# Design review: a nanobody against an Activator of Hsp90 ATPase homologue

The target is the Activator of Hsp90 ATPase homologue 1/2-like C-terminal domain-containing protein from Sordariomycetes.

Target sequence: MNLDQQLTAVSRTVERTTLESGDEGRIITISQTFDIDAPTLWETCTKPDKIKQFFSPVSGNLSVNGRFQVENNASGIIEKCVPPSNFRMSWEFGGSTSWVEVCIRKVSETQSRLELSHTAPVDKHWEEYGAGAGGVGWEMSFAGLAYHLKGVKVRPEWFGQDETKTYLAKCSEAWGGAAVLGGEDPEVVKERVERTTGFYVPG

Starting nanobody, numbered sequentially along the chain: QVQLVESGGGLVQPGRSLRLSCAASGYTLGDGWVAWYRQAPGKQRELVASILGIIYTTYADSVKGRFTISRDNGKNTVYLQMNSLKPEDTAVYYCNVHNGKYWGQGTQVTVSS

Computed backbone of the complex, before any changes:
Amino acid sequence: MNLDQQLTAVSRTVERTTLESGDEGRIITISQTFDIDAPTLWETCTKPDKIKQFFSPVSGNLSVNGRFQVENNASGIIEKCVPPSNFRMSWEFGGSTSWVEVCIRKVSETQSRLELSHTAPVDKHWEEYGAGAGGVGWEMSFAGLAYHLKGVKVRPEWFGQDETKTYLAKCSEAWGGAAVLGGEDPEVVKERVERTTGFYVPG
Amino acid sequence: QVQLVESGGGLVQPGRSLRLSCAASGYTLGDGWVAWYRQAPGKQRELVASILGIIYTTYADSVKGRFTISRDNGKNTVYLQMNSLKPEDTAVYYCNVHNGKYWGQGTQVTVSS
């Protein structure tokens, strides 16, 4: 799979919001159209046996109001699930709570669009790294899904390849671009992009 | 202030195991890149293992099959499980994040009969 094509297949937005708490927040949205029908994409994104092929092992109670656990990572509550199109969950990590909503829309009988929105408070981590803090992580998940749907097994050492390192650096830049378009100061964004690249991409 | 604190080192006999931990404060590990390096007396610091996200790992050839890097982002901690230890594994082990920017102070591992 061509990683330059993957980079251009993704749409990215960054928006300001106010959380239910009244605190300042941000919404990052990543979306892509895949060559798979909507019901099958739904199954791929909601069944633990499928999710672990491109993302991470998930356990716990996956019904509405149930508590899930991503292995050695976030946990949370499934707040809403409308098969085959939409689910929303809290995303509890490191003492902080954010929210993830996934929407699947039919494009044709053979294509569907996946959209993931991640709503988080403007905290110290956001101020340091910006939109790419979460955005590059979701890029890896979307690329993993793209490989999985093409029948390509992603090996653990995939990230050590130079093409992948270049791709992730370009993802960091793309999230910076989305942040500027979303109204963030370009000079601040430039520094956040550099730090996010250092965060995700080994030298 | 970013602080990385390594622990779990010690003196062990060849063939034994140790588990190193690197706990971060002032820095959220997230799905970011984290590495273990080591430095033996009189030698340059070398990469031992790295992890990106949960499952993307690399290992130096000298430790492949014996060492395992892992992370628990809920505890903001990275681990190095070291099995079948050899005298040549004797070194100070350091964790590193942010592409060389932040380092811990290190933990000594000594493998000696």

All structures and outcomes here are computational predictions, and no experiment confirms them.

## CDR2 and CDR1 contacts

The first variant combines T57Y and T58N, and it scores far below the starting design. Binder Thr57 makes a backbone hydrogen bond with target Pro156, whereas Tyr57 only grazes that proline. Neighbouring binder Tyr56 also loses target Pro156 and Trp158, and position 58 has no steady contact in either form. The pair seems to unsettle this stretch of CDR2.

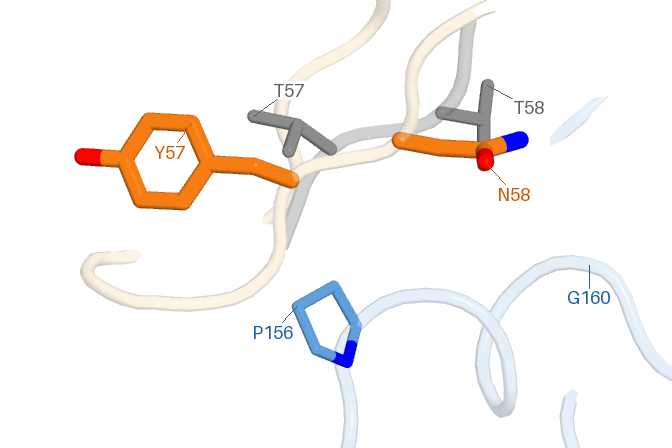
T57Y and T58N near target Pro156 and Gly160, with old side chains in gray, new ones in orange and target residues in blue. In every panel, a dashed line is a polar contact in that particular model; the text follows the consensus of the predictions, so the two can differ.

T28I is predicted to strengthen binding, and this variant becomes the working design. Both threonine and isoleucine rest against target Phe93 and His125. Since the partners are unchanged, the likely benefit is a larger, nonpolar side chain against these rings.

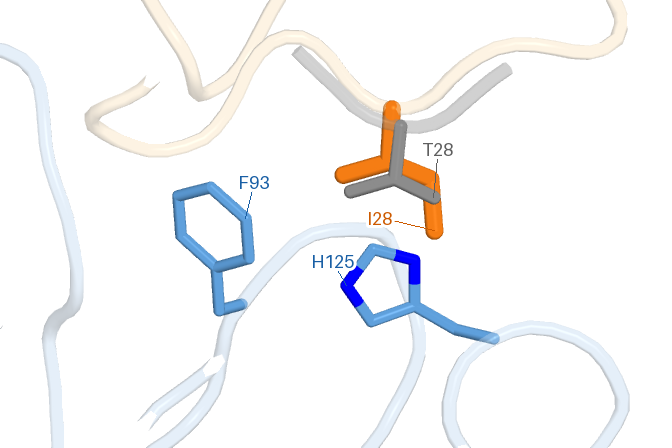
T28I beside target Phe93 and His125.

With I54G and Y56F, the modelled interaction gets weaker. Glycine gives up the contact between binder Ile54 and target Asn72. Binder Phe56 keeps target Val154, Trp158 and Phe159 but loses Pro156. The cost could lie in the lost packing or in a more flexible loop.

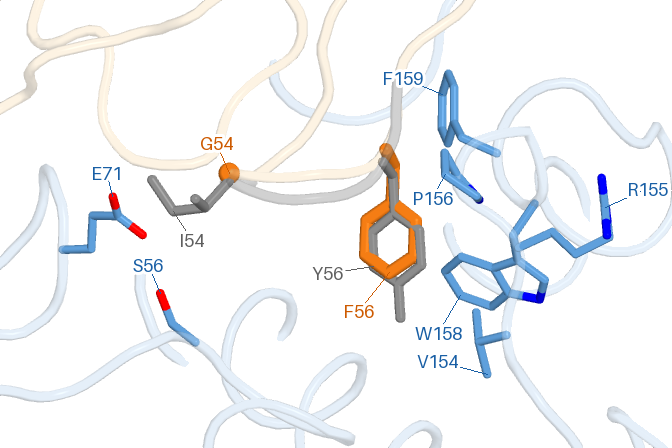
I54G and Y56F with target Glu71, Val154, Pro156, Trp158 and Phe159.

T58I alone underperforms the working design in silico by a wide margin. Binder Thr58 now lies against target Phe159, and isoleucine does the same. However, binder Tyr56 loses target Pro156 and Trp158, and binder Thr57 loses its backbone bond. The extra bulk may push these neighbours out of register.

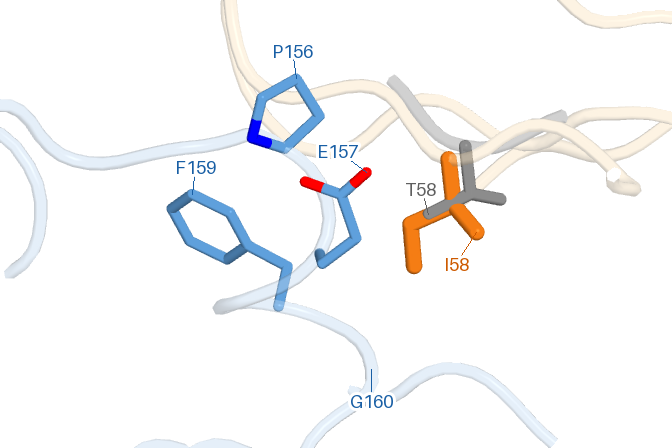
T58I beside target Pro156, Glu157, Phe159 and Gly160.

Predicted affinity is far lower with G32F and T57V. In the working design, binder Gly32 lightly brushes target Phe199 and Tyr200, while binder Thr57 bonds to target Pro156. The variant cannot be placed reliably on the target, so its contacts are unknown. A phenyl ring may not fit at position 32, though the valine could also contribute.

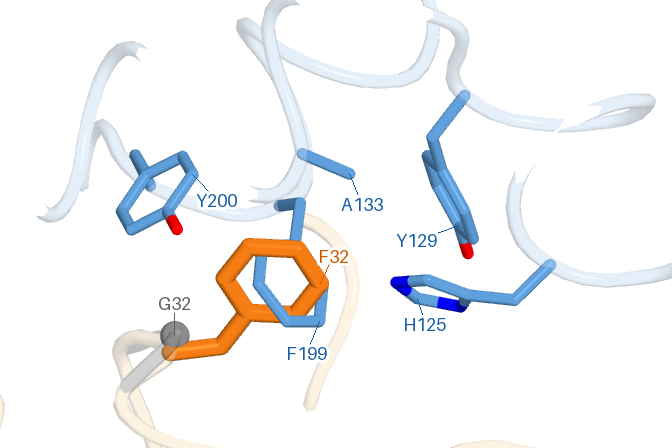
G32F laid onto the earlier design's pose, near target His125, Tyr129, Phe199 and Tyr200.

## CDR3 and the neighbouring loops

H98Q leaves predicted affinity about the same and is not kept. Binder His98 lies against target Tyr129, Arg195, Gly198 and Phe199. Glutamine retains Gly198 and hydrogen-bonds to the Arg195 backbone, so a new polar contact plausibly offsets the lost aromatic packing.

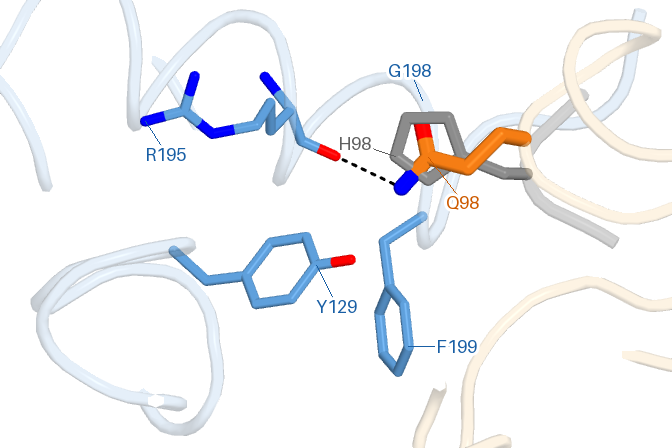
H98Q among target Tyr129, Arg195, Gly198 and Phe199.

The variant carrying I28L and I55Y scores below the working design. Binder Leu28 reaches target His125 but no longer Phe93, which suggests that side-chain shape matters as well as hydrophobicity. At binder position 55, isoleucine only skims target Pro156, and tyrosine adds no more than a glancing touch on Val154. Either mutation could be responsible.

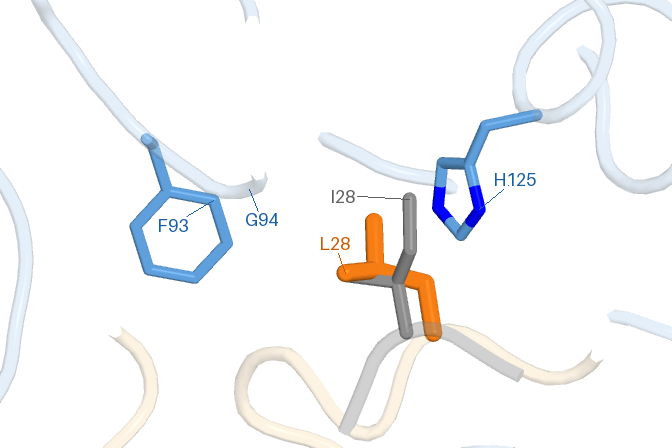
I28L near target Phe93, Gly94 and His125.

Together, Y56M and N99M are predicted to weaken binding greatly. Binder Met56 keeps target Phe159 and reaches Met140, but gives up Val154, Pro156 and Trp158. Binder Met99 still touches target Gly198, without the hydrogen bonds that Asn99 makes to the Gly198 and Gly203 backbones. Binder Thr57 also loses its backbone bond, so both CDR2 and CDR3 appear less well anchored.

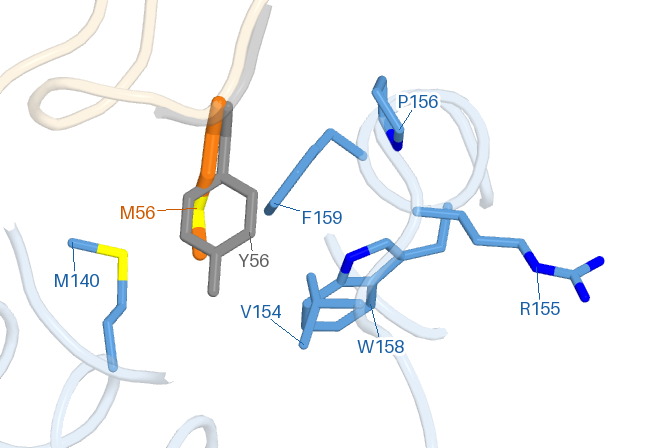
Y56M among target Met140, Val154, Pro156, Trp158 and Phe159.

## The CDR2 tip and the target's C-terminus

Pairing I54M with T58I makes the modelled interaction stronger, and both mutations join the working design. Binder Met54 keeps the isoleucine's contact with target Asn72 and extends to target Asn73. Binder Ile58 lies against target Glu157 as well as Phe159. T58I alone does very poorly on the same background, so Met54 makes the difference here, perhaps because its flexible chain lets the loop accommodate Ile58. Whether I54M would help alone is untested.

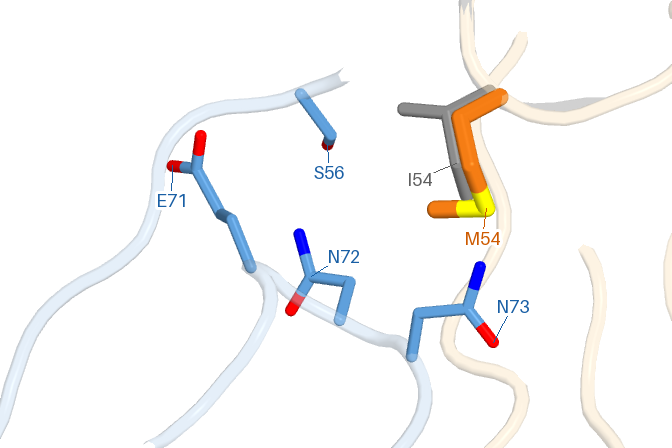
I54M near target Ser56, Glu71, Asn72 and Asn73.

The variant with I55R and N99R outperforms the working design in silico and replaces it. Where binder Ile55 only skims target Pro156, Arg55 lies along target Phe54 and hydrogen-bonds to its backbone. Binder Arg99 stays against target Gly198 and trades the asparagine's hydrogen bonds for packing and a hydrogen bond at target Val201. Arginine probably suits both sites because its long stem can pack while its tip can reach backbone carbonyls, although the two contributions cannot be separated.

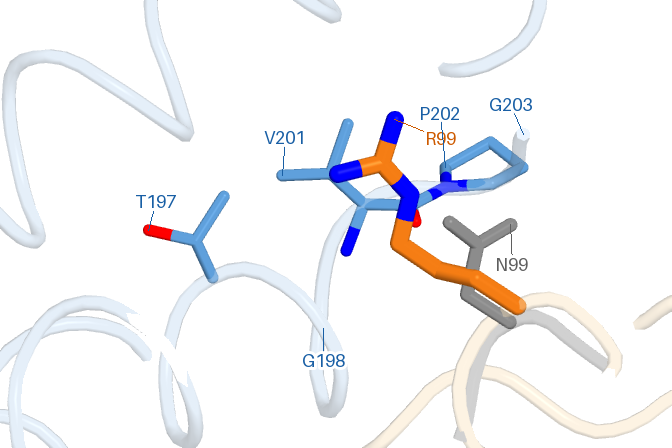
N99R beside target Gly198, Val201, Pro202 and Gly203.

R55L with the reversion R99N lowers predicted affinity sharply. Binder Leu55 touches target Phe54 and Phe55 but makes no hydrogen bond, and binder Asn99 leaves target Val201 for the Gly203 backbone. The nanobody shifts, parting its Met54 from target Asn72, its Tyr56 from target Trp158 and its Thr57 from target Pro156. Asn99 is present in earlier working designs, so the leucine is a plausible cause of the shift.

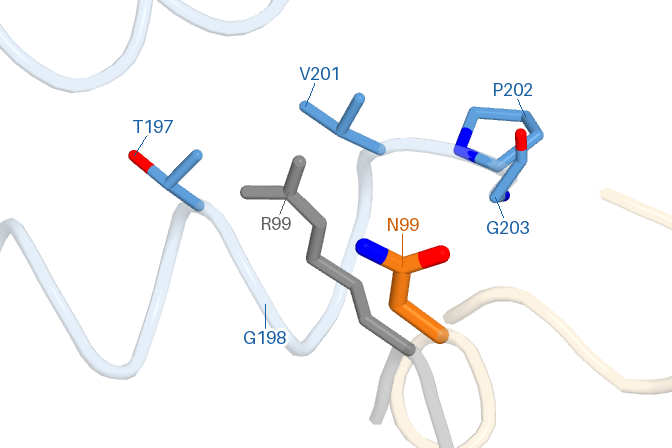
R99N beside target Gly198, Val201, Pro202 and Gly203.

## Around target Phe159, Phe199 and Tyr200

I28M with Y56W is predicted to weaken binding. Binder Met28 touches target His125, just as Ile28 does in the current working design. Binder Trp56 keeps target Phe159 but exchanges Pro156 and Trp158 for Val154. Binder Trp33 loses target Phe159, binder Ile58 loses target Glu157, and the Thr57 backbone bond disappears, suggesting that the larger ring displaces its neighbours.

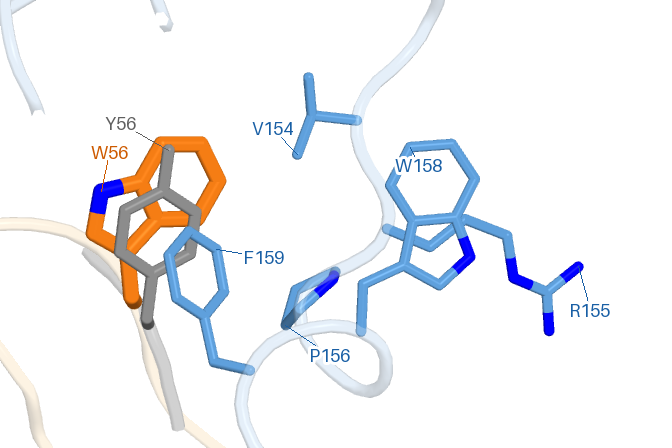
Y56W among target Val154, Pro156, Trp158 and Phe159.

The combination of Y27L and L52V scores far below the working design. Binder position 27 moves from target Phe199 to Tyr129, while Val52 keeps the leucine's target partners, Met140, Phe159 and Tyr200. Binder Asp31 trades its hydrogen bond to target Asn73 for contact with Tyr200, and binder Arg99 stops packing against target Val201. Smaller side chains may fill this aromatic surface less well, despite a new hydrogen bond from binder His98 to target Tyr129.

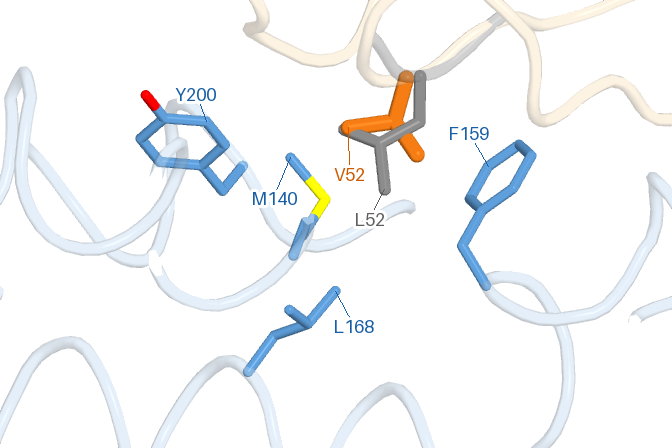
L52V among target Met140, Phe159, Leu168 and Tyr200.

With L29Q and Y56I, the modelled interaction gets much weaker. Binder position 29 only grazes target Phe199 in either form, while binder Ile56 holds target Pro156 and Phe159 but misses Trp158. The binder's Ile28, Trp33 and Arg55 also lose packing against target His125, Phe159 and Phe54, respectively. A branched side chain may be a poor substitute for the flat tyrosine ring, though Gln29 could also disturb CDR1.

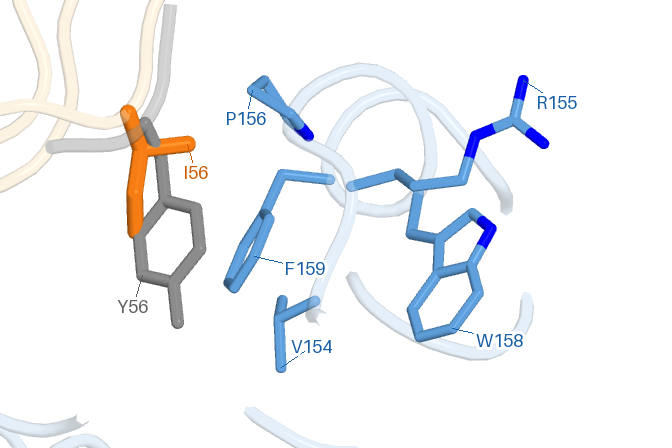
Y56I among target Val154, Pro156, Trp158 and Phe159.

D31P with G32A underperforms heavily in silico. Binder Pro31 gains packing against target Phe199 and Tyr200, and binder Ala32 settles onto Phe199, but the hydrogen bond to target Asn73 is gone. The binder's Trp33, Tyr56 and Thr57 lose target Phe159, Trp158 and Pro156, respectively. Stiffening CDR1 may buy local contact at the expense of the wider fit.

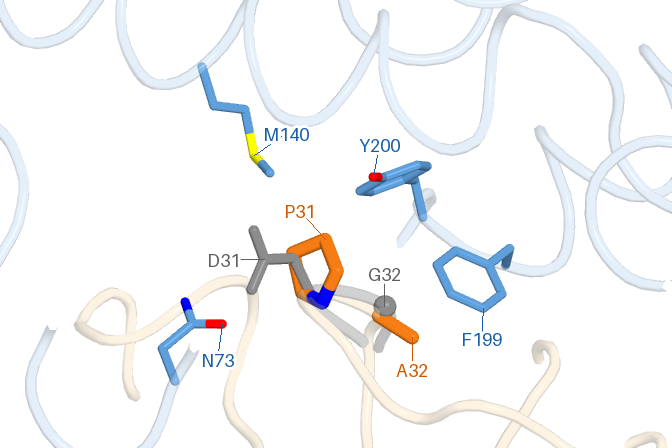
D31P and G32A near target Asn73, Met140, Phe199 and Tyr200.

## The whole interface

The best design carries T28I, I54M, I55R, T58I and N99R. It scores far above the starting nanobody, and its interface is predicted with confidence.

Final sequence: QVQLVESGGGLVQPGRSLRLSCAASGYILGDGWVAWYRQAPGKQRELVASILGMRYTIYADSVKGRFTISRDNGKNTVYLQMNSLKPEDTAVYYCNVHRGKYWGQGTQVTVSS

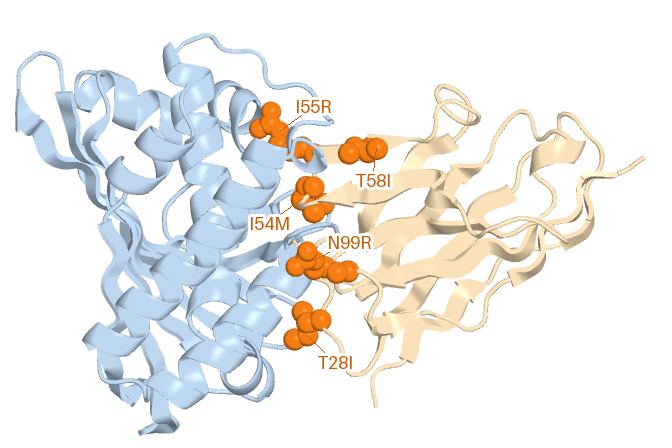
The final complex, with the target in pale blue, the binder in pale orange and side chains that differ from the start as orange spheres.

The predictions favor an aromatic and hydrophobic centre, with binder Tyr27, Trp33 and Leu52 covering target Met140, Phe159, Phe199 and Tyr200. Beside it, binder Tyr56 lies against target Pro156, Trp158 and Phe159, and binder Thr57 pairs its backbone with Pro156. Every variant that loses this bond scores lower. So does every replacement of Tyr56, although each comes with a second mutation.

Around that centre, the favored binder has isoleucine at 28, Met54 together with Ile58, and arginines at 55 and 99 reaching the target backbone. It also keeps hydrogen bonds from its Asp31 to target Asn73 and from its own framework Asn73 to target Asn72. Binder position 98 accepts histidine or glutamine.

The predictions argue against Ile58 without Met54. On the less certain evidence of paired mutations, they also disfavor enlarging binder Gly32, shrinking Tyr27 and Leu52, replacing Asp31 or Thr57, and placing glycine at 54 or leucine at 55.